Minibinder design against a Holophagaceae outer membrane beta-barrel protein

The target is an outer membrane protein beta-barrel domain-containing protein from Holophagaceae.

Target sequence: MGSAMHFKRRTLATAGGFLLASALWAQEAEPSTLGFQVRGSFPESGLADAVGGGNAPGVGVSLLMENDLADYYPGWRYRVGLGMDFWFWGNLTKLPGSAGKVSVGHLDVEAVRMLRPGGGPYLVAGVGIYQWGWSKTDPVLGKVDQKVGHAAGTFGFGYRMTRSLDFELKALMGKMDPDTTAVAIMAAATYRF

Starting binder: DDDLDELVDLVVEKFKKLAEKNGVGNPAVIDFLEEMKDFFKSDDSDFDVSVFKDVVKAVIENN

The predicted pose of the binder on its target:
């Protein structure tokens, strides 16, 4: 029960750091379908409540498969993403007895609509399966760890700076459980290898 | 859920191949992908993922 909700932070940090370093050292080359996204986020709504007050920023990383549909649907691209996000109270809002940690593993499908040929601004929207790991306080049982899967959606916009680099601002909305709605505003950078 | 586990396994294996193809298939990335598999295994999702699964499988097969 408790072990199932805890994603190793060292593994996330190590993998994220390596992928970011690899992207920074990669020379401009013909992009592949493989991409890497890093995210910073601010929780809202029930997600903010779960992490202890709404000013605990989150971090996340994903691997992406991304390609275009040019022959069928010019200007449209698709993404499949597998990622992890983590909101932790220890850096900004350390409140004894009320602190929470929230993690989410997710598998997403996103559509990207390029608004101009050759790059530049785009819209993005998607849906995914979000597996939330977090704790709730029960009056009888005390602190109870949960690992709960629900659908969630994302939508936003971005700018394709180069053939390999995007910047993106998007919102996440979904359920963490039947009574708790997660909302996050995310800023992201995507590198395609 | 057996359908979700199968889907996550397929996605993880495809990302491993893509990572190796692109020169980033090191142990840290592989460990991340294995931990993603483990993270999804203890879910109690009650959502029907069949259409989502089909879309993801099609994307995997075309990449």
């Amino acid at each position: 029960m408790g072990s199932a909700m805890h994603f190793k932070r060292r593994t996330l940090a190590t993998a994220g750091g390596f992928l970011l370093a690899s992207a920074l050292w990669a020379q401009e080359a013909e992009p592949s379908t493989l991409g890497f996204q890093v995210r910073g986020s601010f929780p809202e709504s029930g997600l903010a409540d779960a992490v202890g007050g709404g000013n605990a920023p989150g971090v996340g990383v994903s691997l992406l498969m991304e390609n275009d549909l040019a022959d069928y649907y010019p200007g449209w691209r698709y993404r499949v993403g597998l990622g992890m996000d983590f909101w932790f109270w220890g850096n900004l809002t350390k409140l004894p007895g009320s602190a929470g940690k929230v993690s989410v593993g997710h598998l997403d499908v996103e559509a990207v609509r390029m608004l101009r040929p050759g790059g530049g601004p785009y819209l993005v929207a998607g849906v995914g399966i979000y597996q939330w790991g977090w704790s709730k306080t029960d009056p009888v049982l005390g602190k109870v760890d949960q690992k709960v899967g629900h659908a969630a959606g994302t939508f936003g916009f971005g700018y394709r700076m180069t053939r390999s680099l995007d910047f993106e601002l998007k919102a996440l909305m979904g359920k963490m459980d039947p009574d708790t709605t997660a909302v996050a505003i995310m800023a992201a950078a995507t590198y395609r290898f | 859920d057996d359908d979700l586990d199968e889907l996550v396994d397929l996605v993880v294996e495809k990302f491993k191949k893509l990572a190796e193809k692109n020169g980033v298939g090191n142990p840290a990335v592989i460990d991340f992908l294995e931990e993603m598999k483990d993270f999804f295994k203890s879910d109690d999702s009650d959502f029907d993922v069949s259409v989502f699964k089909d879309v993801v499988k099609a994307v995997i097969e075309n990449n």

All structures and binding effects here are model predictions, so experiments could show something different.

Round 1 tests F52->Y in the binder's third helix. The predicted interaction matches that of the starting design, which remains the incumbent. F52 lies against target strand residues L107 to V109 and V127 to I129. Tyrosine keeps most of this packing and hydrogen bonds to the backbone of target L107, V109 and V127. Those bonds may only repay the cost of burying a hydroxyl.

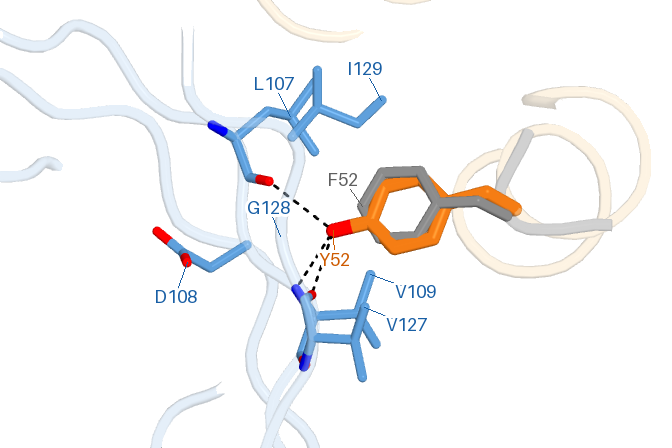
F52->Y beside target L107, V109, V127 and I129, with the old side chain gray, the new one orange and target residues blue. Throughout, dashed lines are the polar contacts of just the one model drawn; some don't hold up in repeat predictions, and the text doesn't count them.

In round 2, the binding call for L7->Y + F40->Y is a large predicted loss. Binder L7, in the first helix, touches target L107, and F40, in the second, rests on target G105, H106 and Q131. The variant cannot be placed reliably. Either tyrosine might crowd the interface, but their effects cannot be separated.

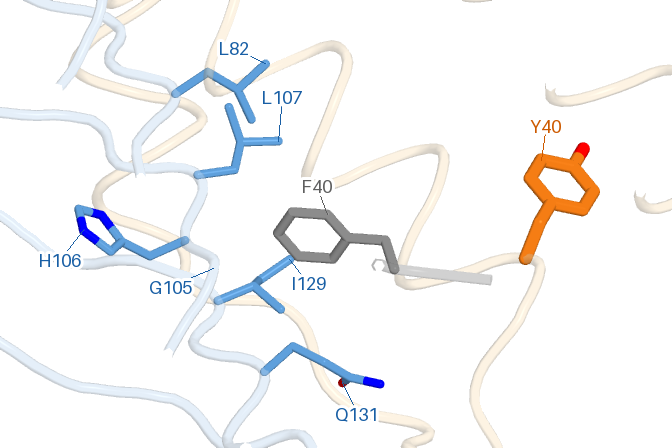
F40->Y overlaid near target G105, H106, L107 and Q131.

Round 3's V55->I change, in the third helix, seems to do nothing to modelled binding. Both side chains touch only target V109, so the extra carbon finds no new partner.

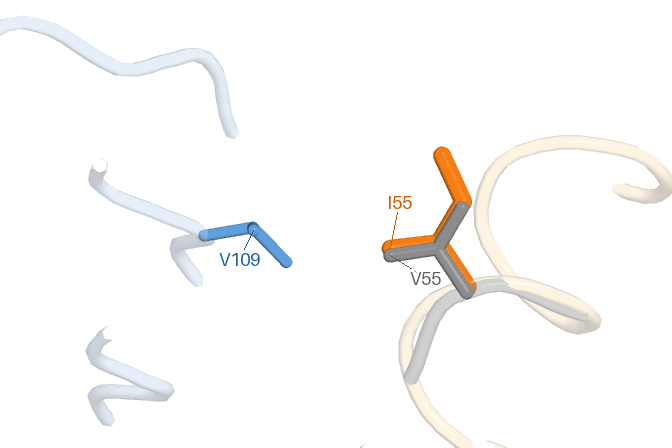
V55->I beside target V109.

In round 4, the predicted outcome for L33->I + E35->I, relative to the incumbent, is a large loss. Both sit in the second helix, and position 33 keeps its contact with target L63. E35 packs against target F7, K8 and T11 and hydrogen bonds to T11 and the K8 backbone, whereas I35 only grazes target M84. The binder shifts, and its N22 loses a hydrogen bond to target S32. Removing the glutamate's bonds is a plausible cause, though L33->I may contribute.

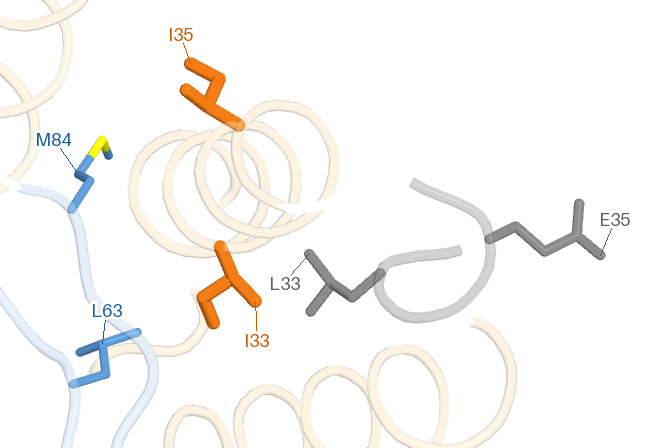
L33->I + E35->I overlaid near target L63 and M84.

When M36->R is introduced in round 5, predicted binding declines sharply. From the second helix, M36 reaches target F7, L82, G83, M84 and G105. Arginine retains only L82 and M84, the binder moves, and the bond from N22 to target S32 breaks. This nonpolar patch probably offers nothing to offset a buried charge.

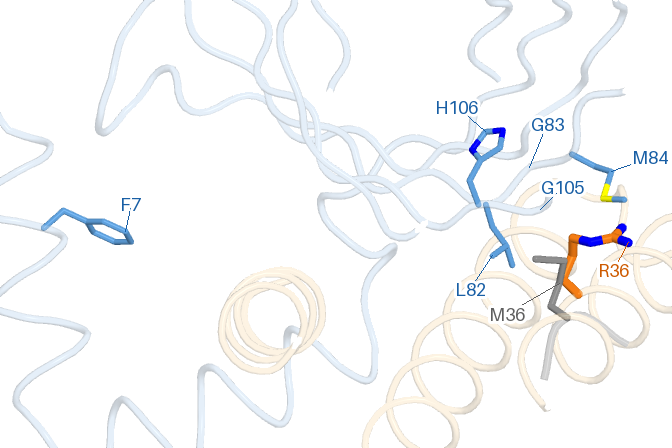
M36->R among target F7, L82, G83, M84 and G105.

Carrying F15->W + F32->L in round 6, the modelled complex appears far less stable than the incumbent. F15, in the first helix, nestles among target L34, L63, L64, M65 and L82. F32, in the second, covers target F7, L12, A15 and V61. No dependable binding arrangement emerges. Tryptophan may be too large for its site, leucine too small, or both.

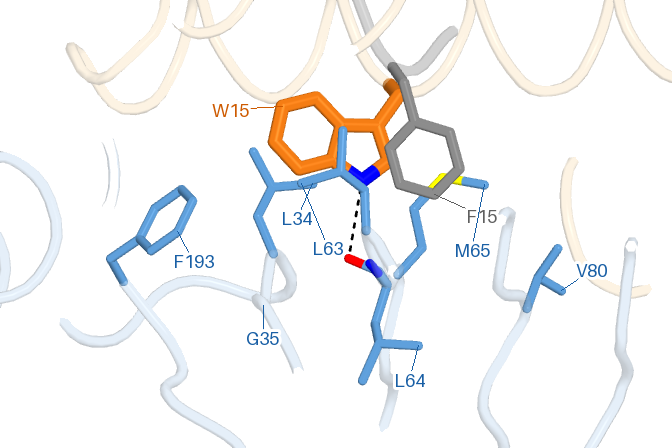
F15->W near target L34, L63, L64 and M65.

With F15->Y + F52->Y in round 7, the predicted interaction is about as strong as the incumbent's. Y15 keeps the phenylalanine's packing and adds hydrogen bonds to the backbone of target L63, M65 and V80, while Y52 behaves as in round 1. Both sites appear to accept a hydroxyl without profiting from it.

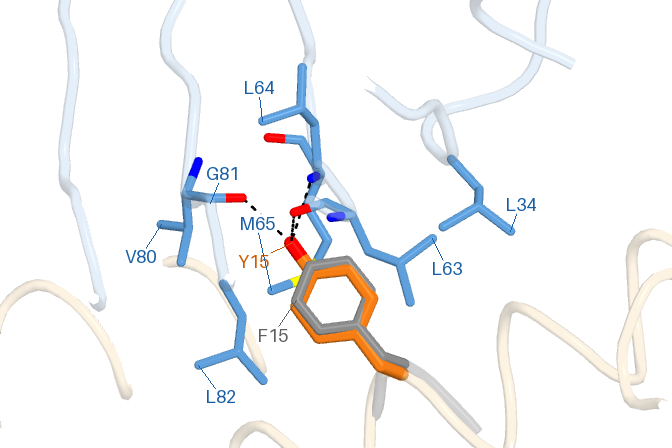
F15->Y among target L34, L63, M65, V80 and L82.

The computed binding call for L18->E + D38->A in round 8 is no change. At position 18 in the first helix, glutamate gives up target L34 but still touches M65. Position 38, in the second helix, only brushes target K147 as either residue. Both probably lie at the rim, where a charge can stay in water.

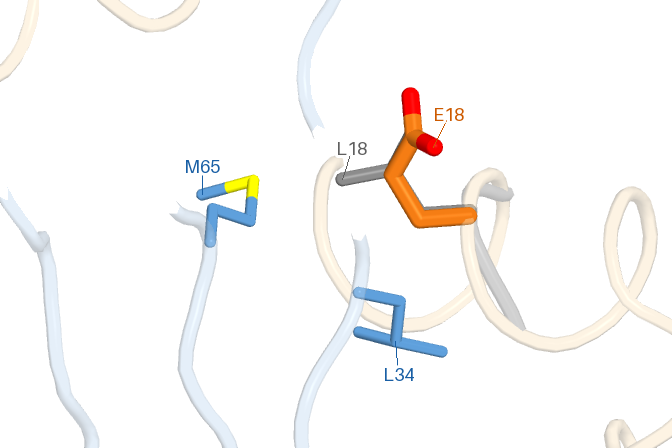
L18->E overlaid beside target L34 and M65.

Round 9's N63->F change, at the binder's C-terminus, seems to help predicted binding, and the variant becomes the incumbent. Asparagine touches target T33 and Y78 and hydrogen bonds to Y78. Phenylalanine forfeits the bond but extends the packing to target M65, E66 and N67, and binder I60 picks up target V80. Covering more of this strand surface is apparently worth more than one polar link.

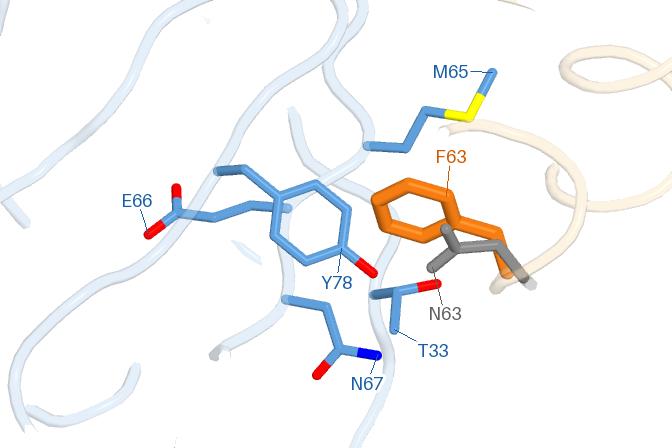
N63->F beside target T33, M65, E66, N67 and Y78.

For L18->F in round 10, the predicted outcome against the incumbent is a loss. The ring adds target S32 and T33 to leucine's L34 and M65. However, binder N22 loses its bond to S32, and the binder's loop residues V24 and N26 leave target F18. The added bulk seems to gain local contact at its neighbors' expense.

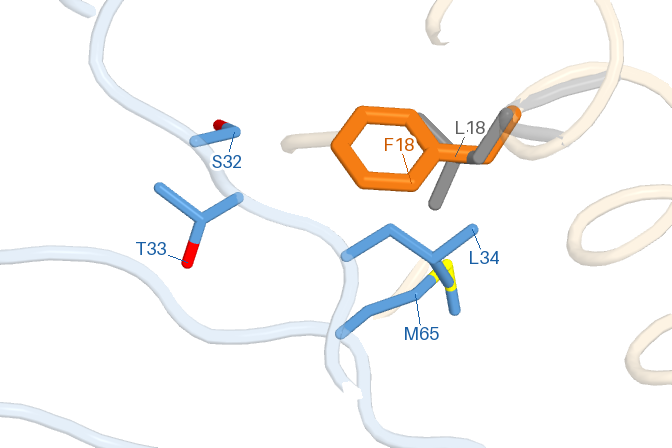
L18->F overlaid near target S32, T33, L34 and M65.

When F15->N + N26->R enters the incumbent in round 11, modelled binding declines steeply. Of the hydrophobic cluster around binder F15, asparagine touches only target M65. In the loop, N26 rests on target F18, while arginine finds no lasting partner. Emptying the F15 site is a likely cause, although neither change is tested alone.

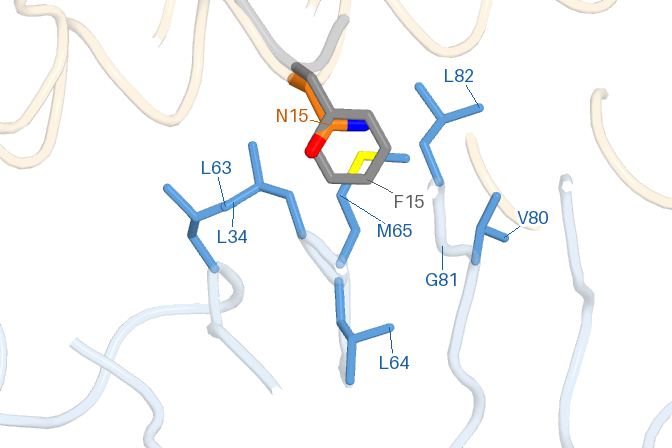
F15->N among target L34, L63, L64, M65 and L82.

Carrying L7->T + F63->Y in round 12, the predicted complex appears less stable than the incumbent. The binder repositions, with residue 7 moving from target L107 to L20 and residue 63 leaving the patch around target M65 and Y78 for Y191. A new salt bridge joins binder K14 to target E28, but the contacts with target S32 and F18 made by N22, V24 and N26 disappear. Which change drives the move is unclear.

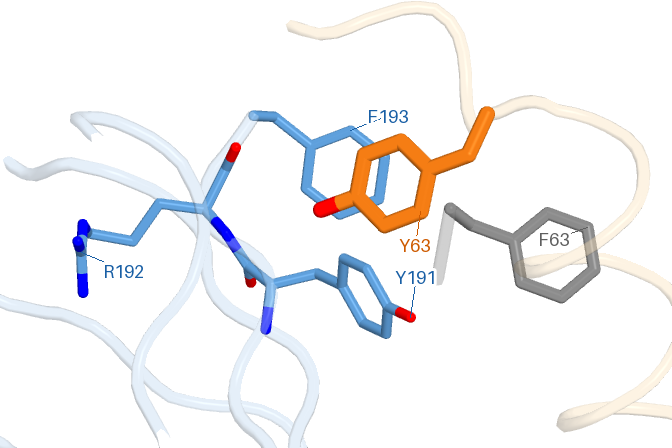
F63->Y overlaid near target Y191, R192 and F193.

With F39->Y + F52->R in round 13, the computed interaction matches the incumbent's. In the second helix, Y39 keeps the packing on target M84, V104, G105, Q131 and K147, along with its backbone bond to K147, and adds hydrogen bonds to the G105 and Q131 backbone. R52 lets go of target L107, V109 and I129. Either the changes offset each other or position 52 matters less than its contacts suggest.

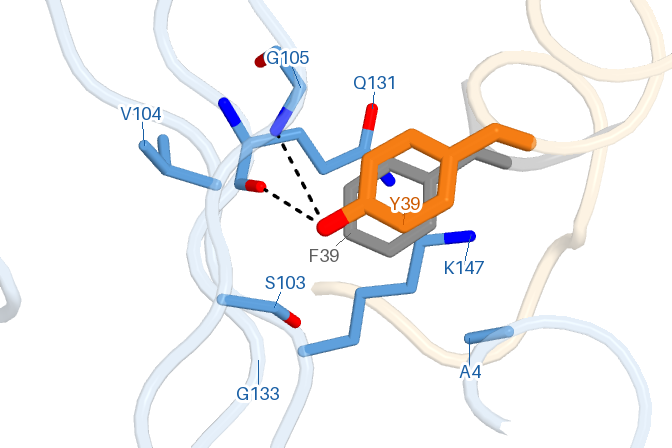
F39->Y beside target V104, G105, Q131 and K147.

In round 14, the predicted binding call for F40->M + D44->E is a gain, and both changes pass into the incumbent. Methionine keeps target G105, H106 and Q131, reaches I129, and hydrogen bonds through its backbone to Q131. Loop position 44 has no persistent target contact before or after. The flexible methionine may fit the strands better than a rigid ring, but a contribution from E44 cannot be excluded.

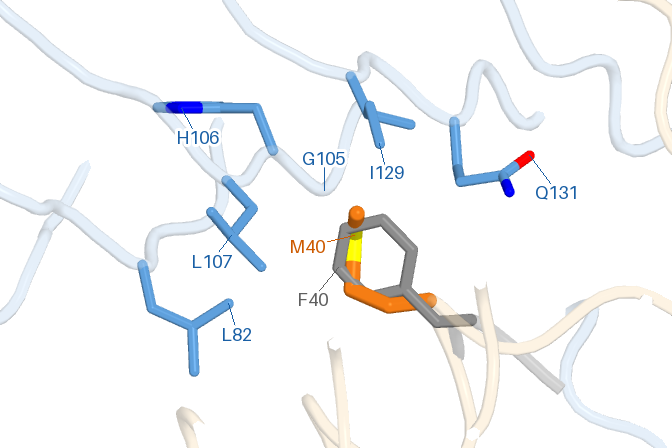
F40->M beside target G105, H106, I129 and Q131.

Round 15's I30->L + F63->I pair seems to leave modelled binding unaltered and is not kept. Position 30, in the second helix, stays clear of the target. I63 holds target T33, M65 and N67 but drops E66 and Y78, while binder F47 and F52 gain contacts elsewhere. The terminus may need hydrophobic bulk more than a ring specifically.

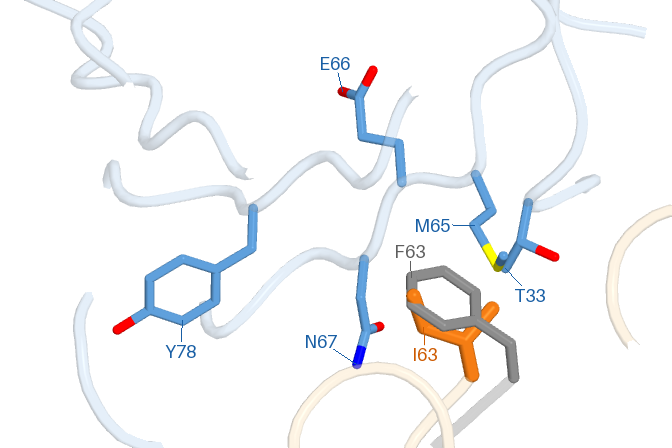
F63->I near target T33, M65, N67 and Y78.

The predicted outcome for V49->M in round 16, compared with the incumbent, is a loss. This loop residue touches only target I129 in either form, but binder L4 loses its own contact with I129. The longer chain may displace L4, though the contacts offer little further explanation.

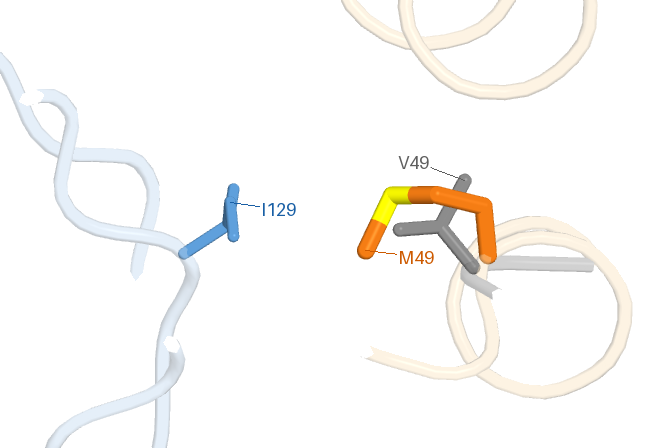
V49->M beside target I129.

When M36->V + M40->L is introduced in round 17, predicted binding declines. V36 keeps target L82, G83 and M84 but falls short of F7 and G105. L40 retains the backbone bond to target Q131 but misses I129. Binder F32 also loses target F7 and L12. The shorter, branched side chains probably lack methionine's reach, though the loss cannot be assigned to either one.

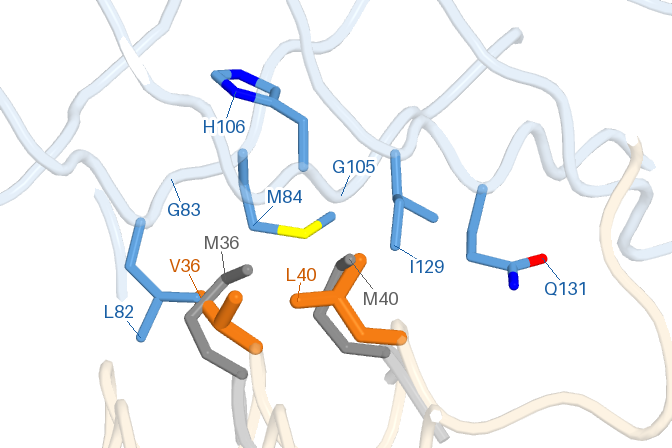
M36->V + M40->L near target L82, M84, G105, I129 and Q131.

The best design overall is the round 14 incumbent, carrying F40->M + D44->E + N63->F. It is predicted to bind far better than the starting design, with a confidently modelled interface.

Final binder: DDDLDELVDLVVEKFKKLAEKNGVGNPAVIDFLEEMKDFMKSDESDFDVSVFKDVVKAVIENF

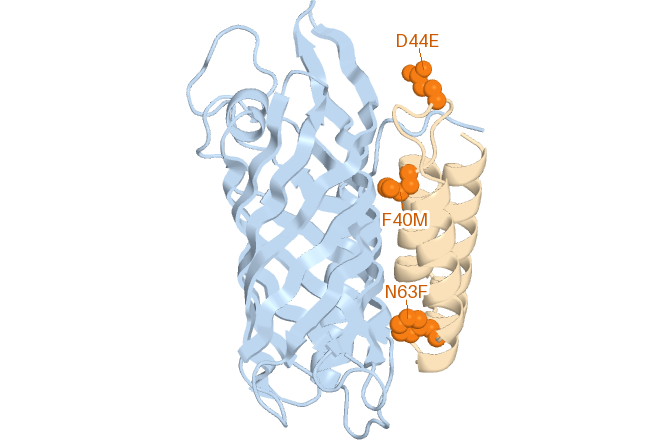
The whole final complex, with the target pale blue, the binder pale orange and side chains that differ from the start as orange spheres.

The predictions favor a mostly hydrophobic binder face spanning the target's strands and its N-terminal helical region. At binder position 15 they favor phenylalanine or tyrosine against target L34, L63, M65 and L82. They favor methionine at 36, over target L82 to M84, and at 40, reaching target I129. Position 63 does best with phenylalanine or isoleucine near target T33 and M65. The best design also keeps F32 against target F7 and L12, and an aromatic residue at 39 beside target Q131 and K147. Its polar anchors include E35, bonded to target K8 and T11, and N22, bonded to target S32.

The predictions argue against arginine at binder position 36, phenylalanine at 18 and methionine at 49. Replacing L7, F32 or E35, or putting tryptophan or asparagine at 15, also warrants caution, although that evidence comes only from paired changes. Positions 30, 38, 52 and 55 appear tolerant of the substitutions tried, and extra hydrogen bonds from tyrosine to the target backbone bring no evident gain in predicted binding.